Engineer: The target is GTP cyclohydrolase 1 from Deinococcus radiodurans: MPQARGEGATPPTSLPNPSLKGVPLPDNPNNLEPLTREWLAAIGEDPDREGLQRTPQRVAKAWAYMTEGYGQTLAQVVGEGVFAAEGSEMVIVKDIEFYSMCEHHMLPFYGRAHVAYIPGTRILGLSKFARIVDLYSRRLQVQERITTQVADAVEELLAPKGVAVLMEGIHLCMAMRGVQKQNSSTTTSAMRGLFRSDPRTRAEFMSAVQGTLRGR

The starting minibinder has 64 residues: SREMIRNMVRAFQIFARAVKESPEEIQRGIDELEEVLREVPPRSPPGIMAQMYLLILRRMLREQ

This is the structural model for those sequences.
Amino acid sequence: MPQARGEGATPPTSLPNPSLKGVPLPDNPNNLEPLTREWLAAIGEDPDREGLQRTPQRVAKAWAYMTEGYGQTLAQVVGEGVFAAEGSEMVIVKDIEFYSMCEHHMLPFYGRAHVAYIPGTRILGLSKFARIVDLYSRRLQVQERITTQVADAVEELLAPKGVAVLMEGIHLCMAMRGVQKQNSSTTTSAMRGLFRSDPRTRAEFMSAVQGTLRGR
Amino acid sequence: SREMIRNMVRAFQIFARAVKESPEEIQRGIDELEEVLREVPPRSPPGIMAQMYLLILRRMLREQ
Repeated sequence: MPQARGEGATPPTSLPNPSLKGVPLPDNPNNLEPLTREWLAAIGEDPDREGLQRTPQRVAKAWAYMTEGYGQTLAQVVGEGVFAAEGSEMVIVKDIEFYSMCEHHMLPFYGRAHVAYIPGTRILGLSKFARIVDLYSRRLQVQERITTQVADAVEELLAPKGVAVLMEGIHLCMAMRGVQKQNSSTTTSAMRGLFRSDPRTRAEFMSAVQGTLRGR
Repeated sequence: SREMIRNMVRAFQIFARAVKESPEEIQRGIDELEEVLREVPPRSPPGIMAQMYLLILRRMLREQ
């Protein structure tokens, strides 16, 4: 965003926190450690055997990291990253890495997200798109919901002329159930405003995202 | 299959040990997950897990 030179230009205007209903914060991150120990005992293991002595701590740490999104809000991850627009050309942020946990079996899925919008009066700092994707991905989820939540968030923050979100993910739960195929990636999309109503705008986005075909 | 489950557990344990640790520990986790990927099919459940955990750890290292 325009900050290094911002001293010679109008300072960025911080916008009010968007009104999104947040998910309650976890009560205590360390609660997972004793719960993991109980879980090990319940499944018939001895939590005190040498191979498992550090497992509750390690599981608790790993799961706290993978579920950080529950303790965050859109306003927190965006901060003062919304600015007045000076143009209206499509902005595309490609190849945002994401990882998540499938709510059906608590197994991981991961991949790439691509987010585009056409500015109205507001723009978002480019680094904030990855943070928004993380906000919704670091939870128990379904890929379709992440895709929709990211699109909704960009719409709420920026009131853009259009939003497009495309996500491609590989799901461990499908592999575990024997439905995994050699081309087993799942694609989900959300198209809003001009991306939904104008085929040329949608085609420009799809071409830009699929432009990685030249190098892949 | 017992081998599949062993390698899934192995991948998780490497990740859980390394996540949010020092750069040296994160790098050791990366090296060990790369070894898992040399031993299992990349589209198998343990291969998918190892690839996701590698993505996470490499991103952590870049951000330090």

What does the site look like?

Analyst: The binder's first helix and following loop lie against a helical stretch of the target carrying R58, K61, A62 and Y65. Its third helix crosses target strand residues E97, Y99, P108 and Y110, reaching a nonpolar patch around L172 at one end and D134 at the other. All structures and outcomes here come from computational prediction of the interface, not measurement.

Engineer: With that as the parent sequence, what does Q13Y+M52L do?

Analyst: Q13, in the first helix, grazes target G51, while M52, in the third, rests against target Y99, P108 and Y110. The mutant is a poorer predicted binder. It has no reliable pose, and either replacement could be responsible.

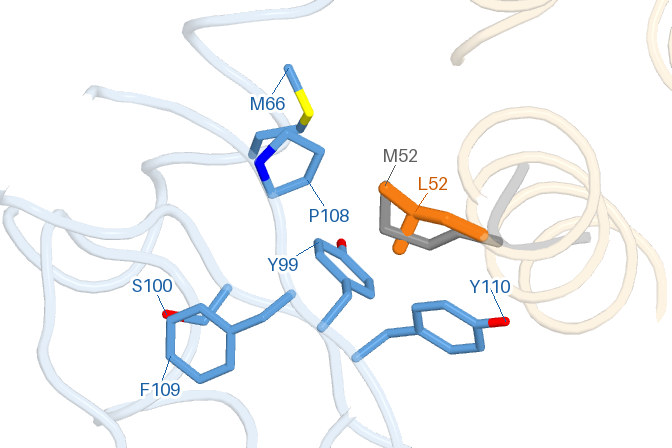
M52L beside target Y99, P108 and Y110, with the old side chain gray, the new one orange and target residues blue. These views use one predicted model apiece and draw its polar contacts as dashes; the description keeps to bonds found in a majority of the models.

Engineer: What about M52L+R59Y?

Analyst: This pairs the same leucine with a replacement of third-helix R59, which forms a salt bridge with target D134 and sits near the like charge of target R138. The result is a poorer predicted binder, with uncertain placement. Tyrosine cannot supply the charge, and branched leucine may fit the target's rings less well than flexible methionine.

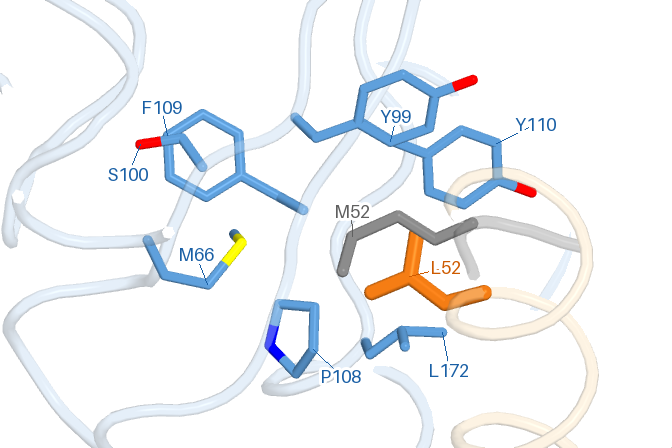
M52L among target Y99, P108, Y110 and L172.

Engineer: And M8F alone?

Analyst: M8, in the first helix, leans on target M176. Predicted binding is about the same. The pose is unreliable, so the contacts cannot explain this, and the parent sequence stays.

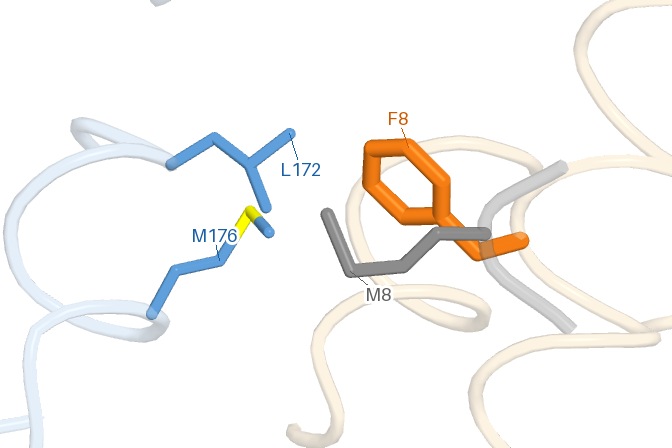
M8F near target L172 and M176.

Engineer: How does E21Q+M52V fare?

Analyst: Loop residue E21 makes a salt bridge to target K61, and M52 covers the patch around target Y99. This is a poorer predicted binder. No dependable pose emerges, but the lost charge, valine's shorter reach, or both could account for it.

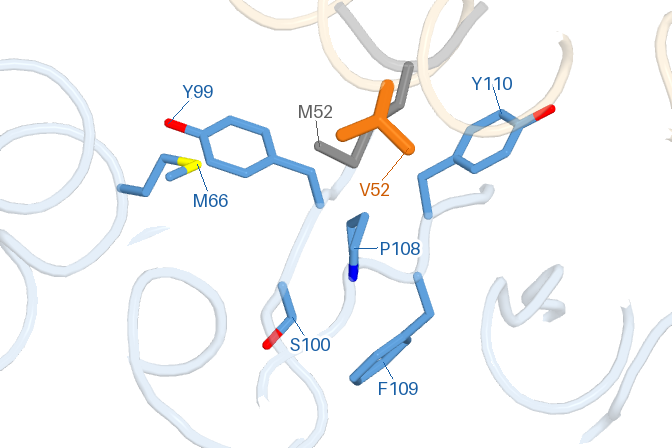
M52V with target M66, Y99, P108 and Y110.

Engineer: What happens with the charge reversal R43D?

Analyst: R43, in the loop before the third helix, brushes target A175 and Q180 through S184. The mutant is a comparable predicted binder and is not kept. D43 rests on target Q182, binder R59 gains a hydrogen bond to target Y99, and binder L55 loses its packing with target E97. Positive charge seems dispensable at position 43.

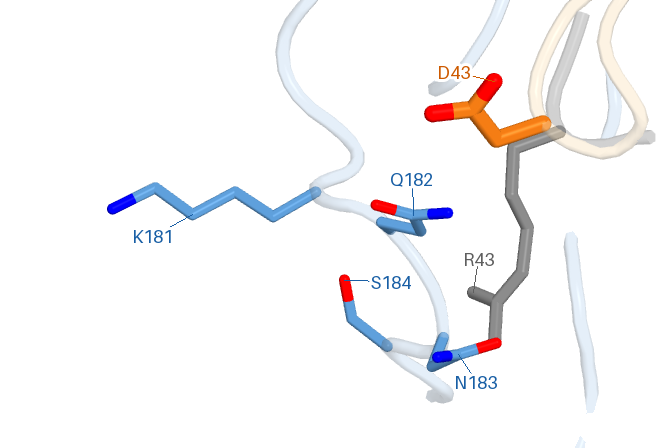
R43D beside target K181, Q182, N183 and S184.

Engineer: And S22P+M60Q?

Analyst: Loop residue S22 has no lasting target contact, while M60, in the third helix, lies against target Y65. Predicted binding hardly changes, so the parent sequence stands. Q60 only skims that tyrosine. Binder Q13 gains hydrogen bonds to target G51 and T55, perhaps offsetting the lost salt bridge between binder R62 and target E97.

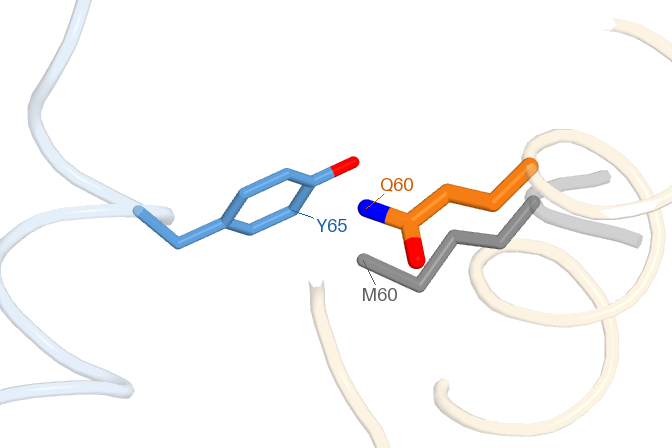
M60Q next to target Y65.

Engineer: What does R17A do?

Analyst: R17, in the first helix, lies along target R58. The mutant is a similar predicted binder and is not carried forward. Alanine makes only glancing contact with target R58 and K61, suggesting that the long side chain contributes little.

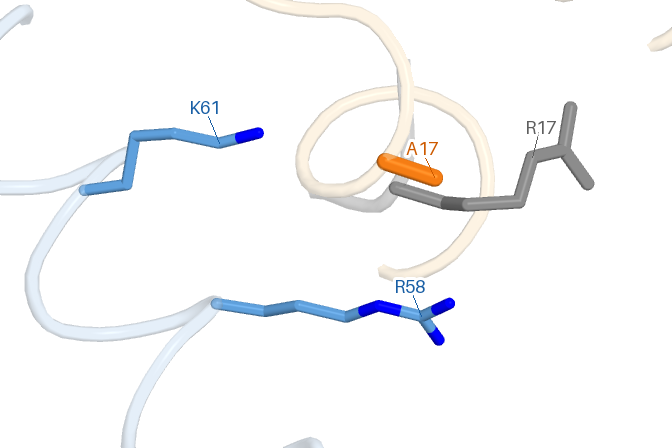
R17A near target R58 and K61.

Engineer: How about V19F?

Analyst: Loop residue V19 nestles against target K61, A62 and Y65, with a backbone hydrogen bond to that lysine. Phenylalanine gives a poorer predicted binder. Its placement is uncertain, but the ring is probably too bulky for the space valine occupies.

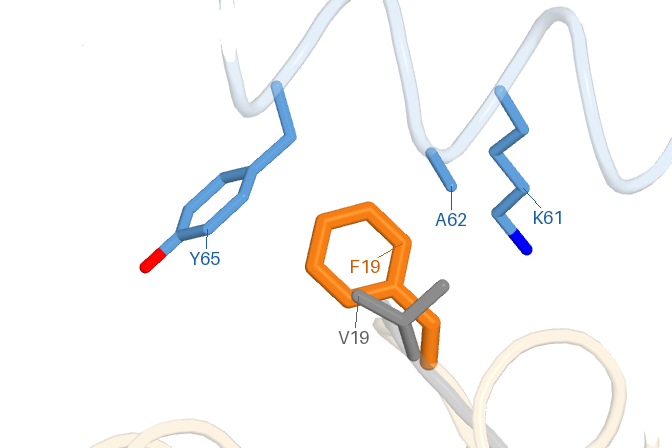
V19F with target K61, A62 and Y65.

Engineer: And R17Y+R59N?

Analyst: These replace the arginines that touch target R58 and pair with target D134, respectively. The mutant is a poorer predicted binder, without a trustworthy pose. Since position 17 tolerates alanine, the lost salt bridge is a plausible cause, though tyrosine's bulk could also matter.

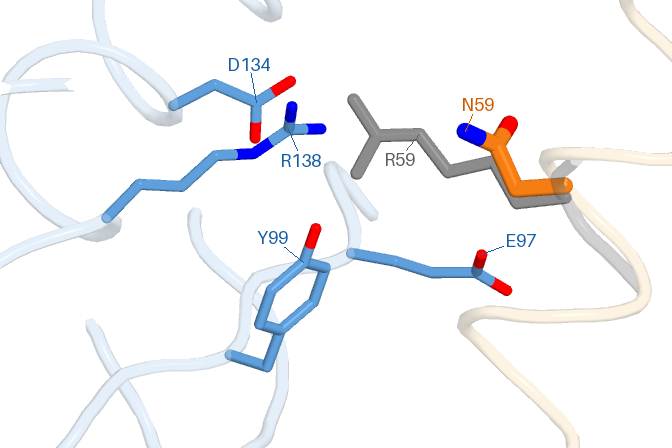
R59N among target E97, Y99, D134 and R138.

Engineer: What comes of A16F+P45M?

Analyst: First-helix A16 sits against target R58, and its backbone hydrogen-bonds to target K61. P45, early in the third helix, meets target L172, A175 and M176. Together the replacements make a poorer predicted binder. The pose is unresolved, but either larger side chain might crowd a close fit.

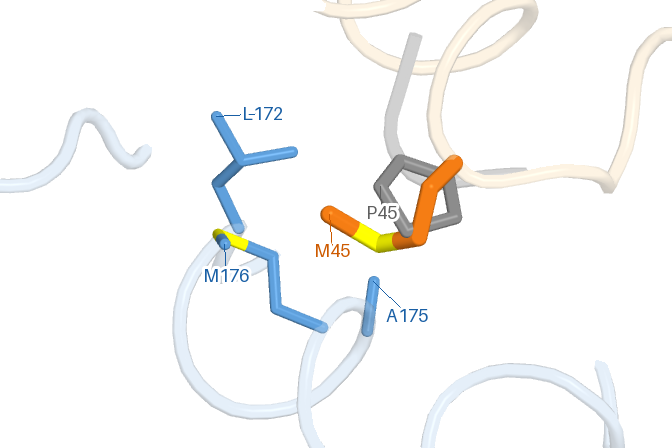
P45M beside target L172, A175 and M176.

Engineer: What about L55M+M60Q?

Analyst: Both are in the third helix, where L55 touches target E97 and Y99, and M60 touches target Y65. This is a better predicted binder and becomes the parent sequence. M55 keeps leucine's partners and also reaches target F98 and Y110, while Q60 both packs against and hydrogen-bonds to target Y65. Binder F12 also gains contact with target R58. Methionine's longer, flexible chain may suit the strand surface, though neither replacement is tested alone.

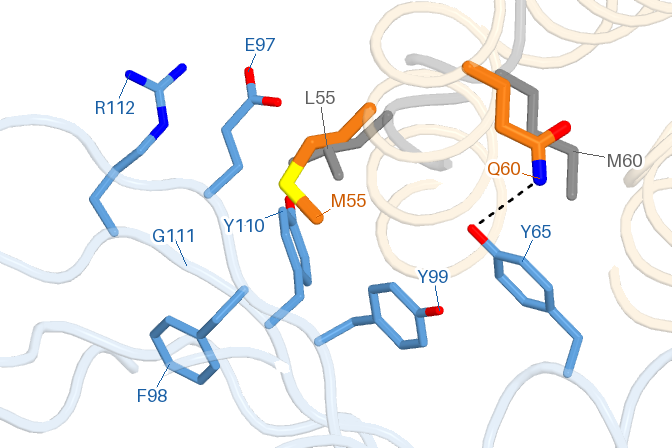
L55M+M60Q with target Y65, E97, F98, Y99 and Y110.

Engineer: From that parent sequence, what does M49L do?

Analyst: M49, in the third helix, rests on target L172. Leucine yields a better predicted binder and is carried forward. It touches the same residue, while binder I48 and M55 lose contact with target Y110 and F98, respectively. The contacts do not explain the gain; leucine may simply give up less freedom on binding.

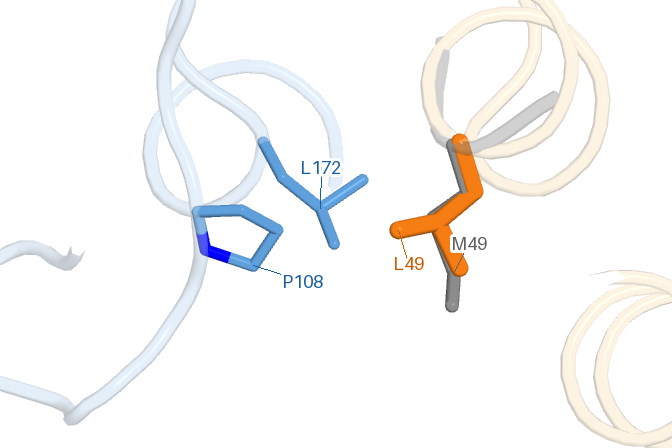
M49L near target P108 and L172.

Engineer: And S22P+R43S?

Analyst: Of these loop residues, S22 has no steady partner on the target and R43 grazes target I170, N183 and S184. Predicted binding is essentially level, so neither is kept. S43 brushes target A175 and N183. Changes elsewhere may cancel out, as when binder I48 trades target L172 for Y110.

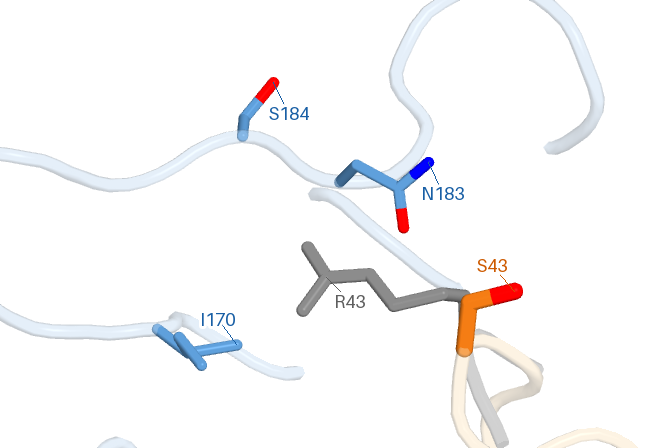
R43S beside target I170, N183 and S184.

Engineer: How does R43S+L57F fare?

Analyst: R43 has those same faint contacts, and third-helix L57 has no consistent contact with the target. The pair produces a better predicted binder, which becomes the parent sequence. S43 skims target A175 and Q182, and F57 stays off the interface. Binder I48 regains target Y110 and binder R59 is no longer close to target R138, although binder Q60 loses its hydrogen bond and packing with target Y65. An indirect effect through the binder's own packing is possible, but neither replacement can take sole credit.

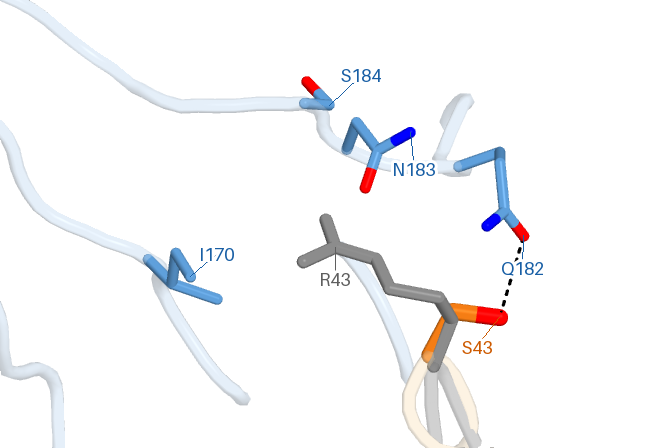
R43S with target I170, Q182, N183 and S184.

Engineer: What happens with Q51R?

Analyst: Q51, in the third helix, lightly touches target Y110. The mutant is about as good a predicted binder as the parent sequence, which stays. R51 hydrogen-bonds to target Y110 and N183, but binder E63 comes near the like charge of target D134. The new bonds may do little more than replace bonds to water.

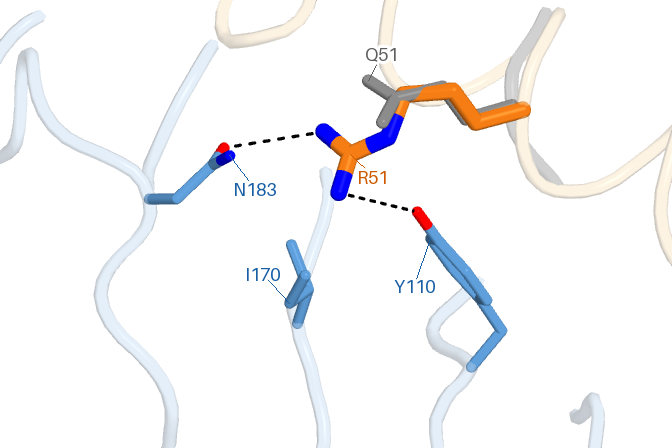
Q51R near target Y110, I170 and N183.

Engineer: And A16V+R59F?

Analyst: A16 adjoins target R58 and K61. R59 now lies against target E97 and hydrogen-bonds to its backbone, besides pairing with target D134. This is a far poorer predicted binder, with no reliable placement. Phenylalanine can make neither polar interaction, and valine may crowd the first helix's contact, so both are suspects.

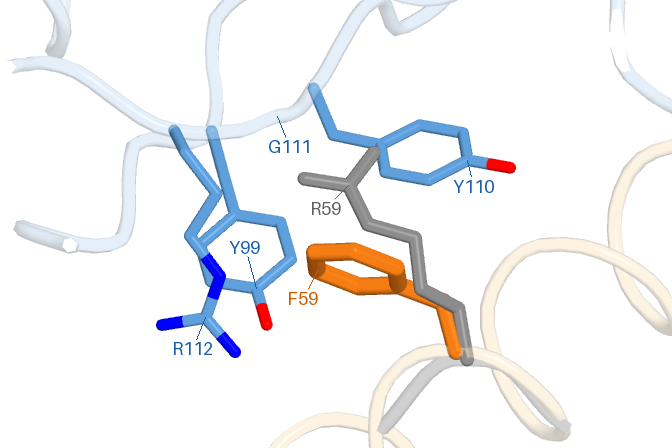
R59F with target Y99, Y110, G111 and R112, the parent binder overlaid on the mutant's pose.

Engineer: What does I48Y do?

Analyst: Third-helix I48 sits against target Y110, I170 and L172. Predicted binding is much the same, and isoleucine stays. Y48 makes a backbone hydrogen bond to target Y110 and touches target I170 and A175. Binder L49 and M52 lose target L172 and M66, respectively, so the ring seems to fit at its neighbours' expense.

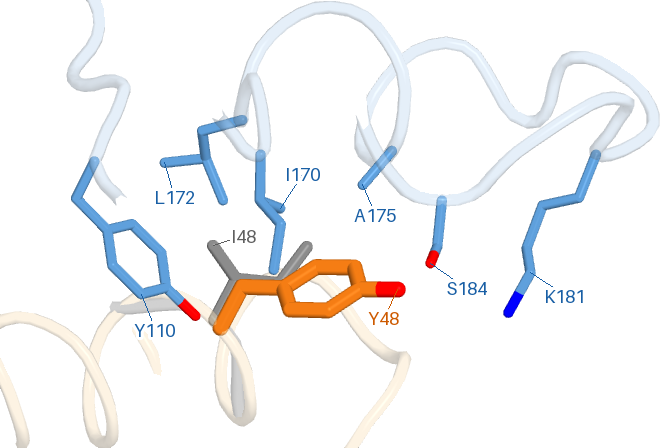
I48Y among target Y110, I170, L172 and A175.

Engineer: How about R17K?

Analyst: R17 now hydrogen-bonds to target K61 through its backbone. Lysine gives a comparable predicted binder and is not adopted. Some contacts shift elsewhere, but that bond persists, presumably because it needs no particular side chain.

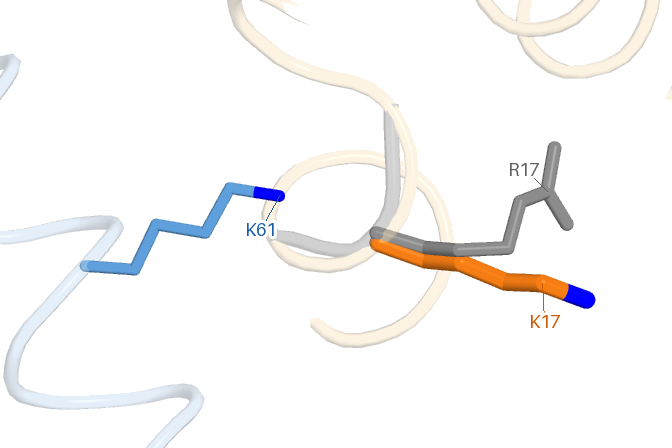
R17K next to target K61.

Engineer: And R59F+Q60Y?

Analyst: R59 engages target E97 and D134, while Q60 just grazes target Y65. The outcome is a far poorer predicted binder whose pose is uncertain. Both mutants containing R59F fall sharply, which points to the loss of arginine's polar contacts, though that replacement never appears alone.

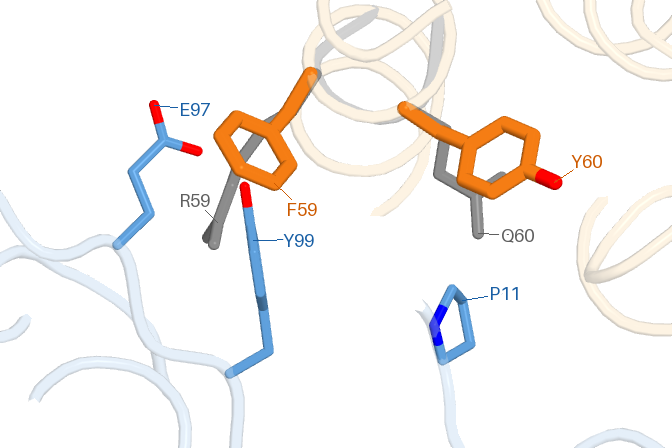
R59F+Q60Y with target P11, E97 and Y99, the parent binder overlaid on the mutant's pose.

Engineer: Which design is best overall?

Analyst: The one carrying R43S+M49L+L55M+L57F+M60Q is a far better predicted binder than the start, with moderate confidence in its modelled interface. Its sequence is: SREMIRNMVRAFQIFARAVKESPEEIQRGIDELEEVLREVPPSSPPGILAQMYLMIFRRQLREQ

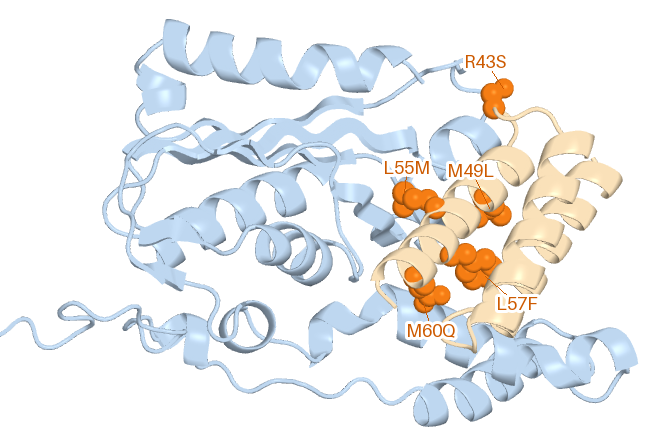
The final complex, with the target pale blue, the binder pale orange and side chains that differ from the start as orange spheres.

Engineer: So what does this target want from a binder?

Analyst: The predictions favor a nonpolar face on the third helix. Binder P45, I48 and L49 cover the patch formed by target I170, L172, A175 and M176. Flexible methionines at binder positions 52 and 55 spread over target Y99 and Y110, and binder I56 meets target Y65 and Y99. Beyond them, binder R59 and R62 supply positive charge for target D134 and E97.

Along the target's helix from R58 to Y65, the favored design has aromatic F12 and F15, small A16 and compact V19. Its K20 and E21 pair with target E68 and K61.

The predictions argue against a bulky ring at binder position 19. They also caution against enlarging A16 or replacing E21, P45, M52 or especially R59, although that evidence comes only from paired replacements. Binder positions 17 and 43 look permissive, and extra hydrogen bonds from position 51 bring no clear predicted gain.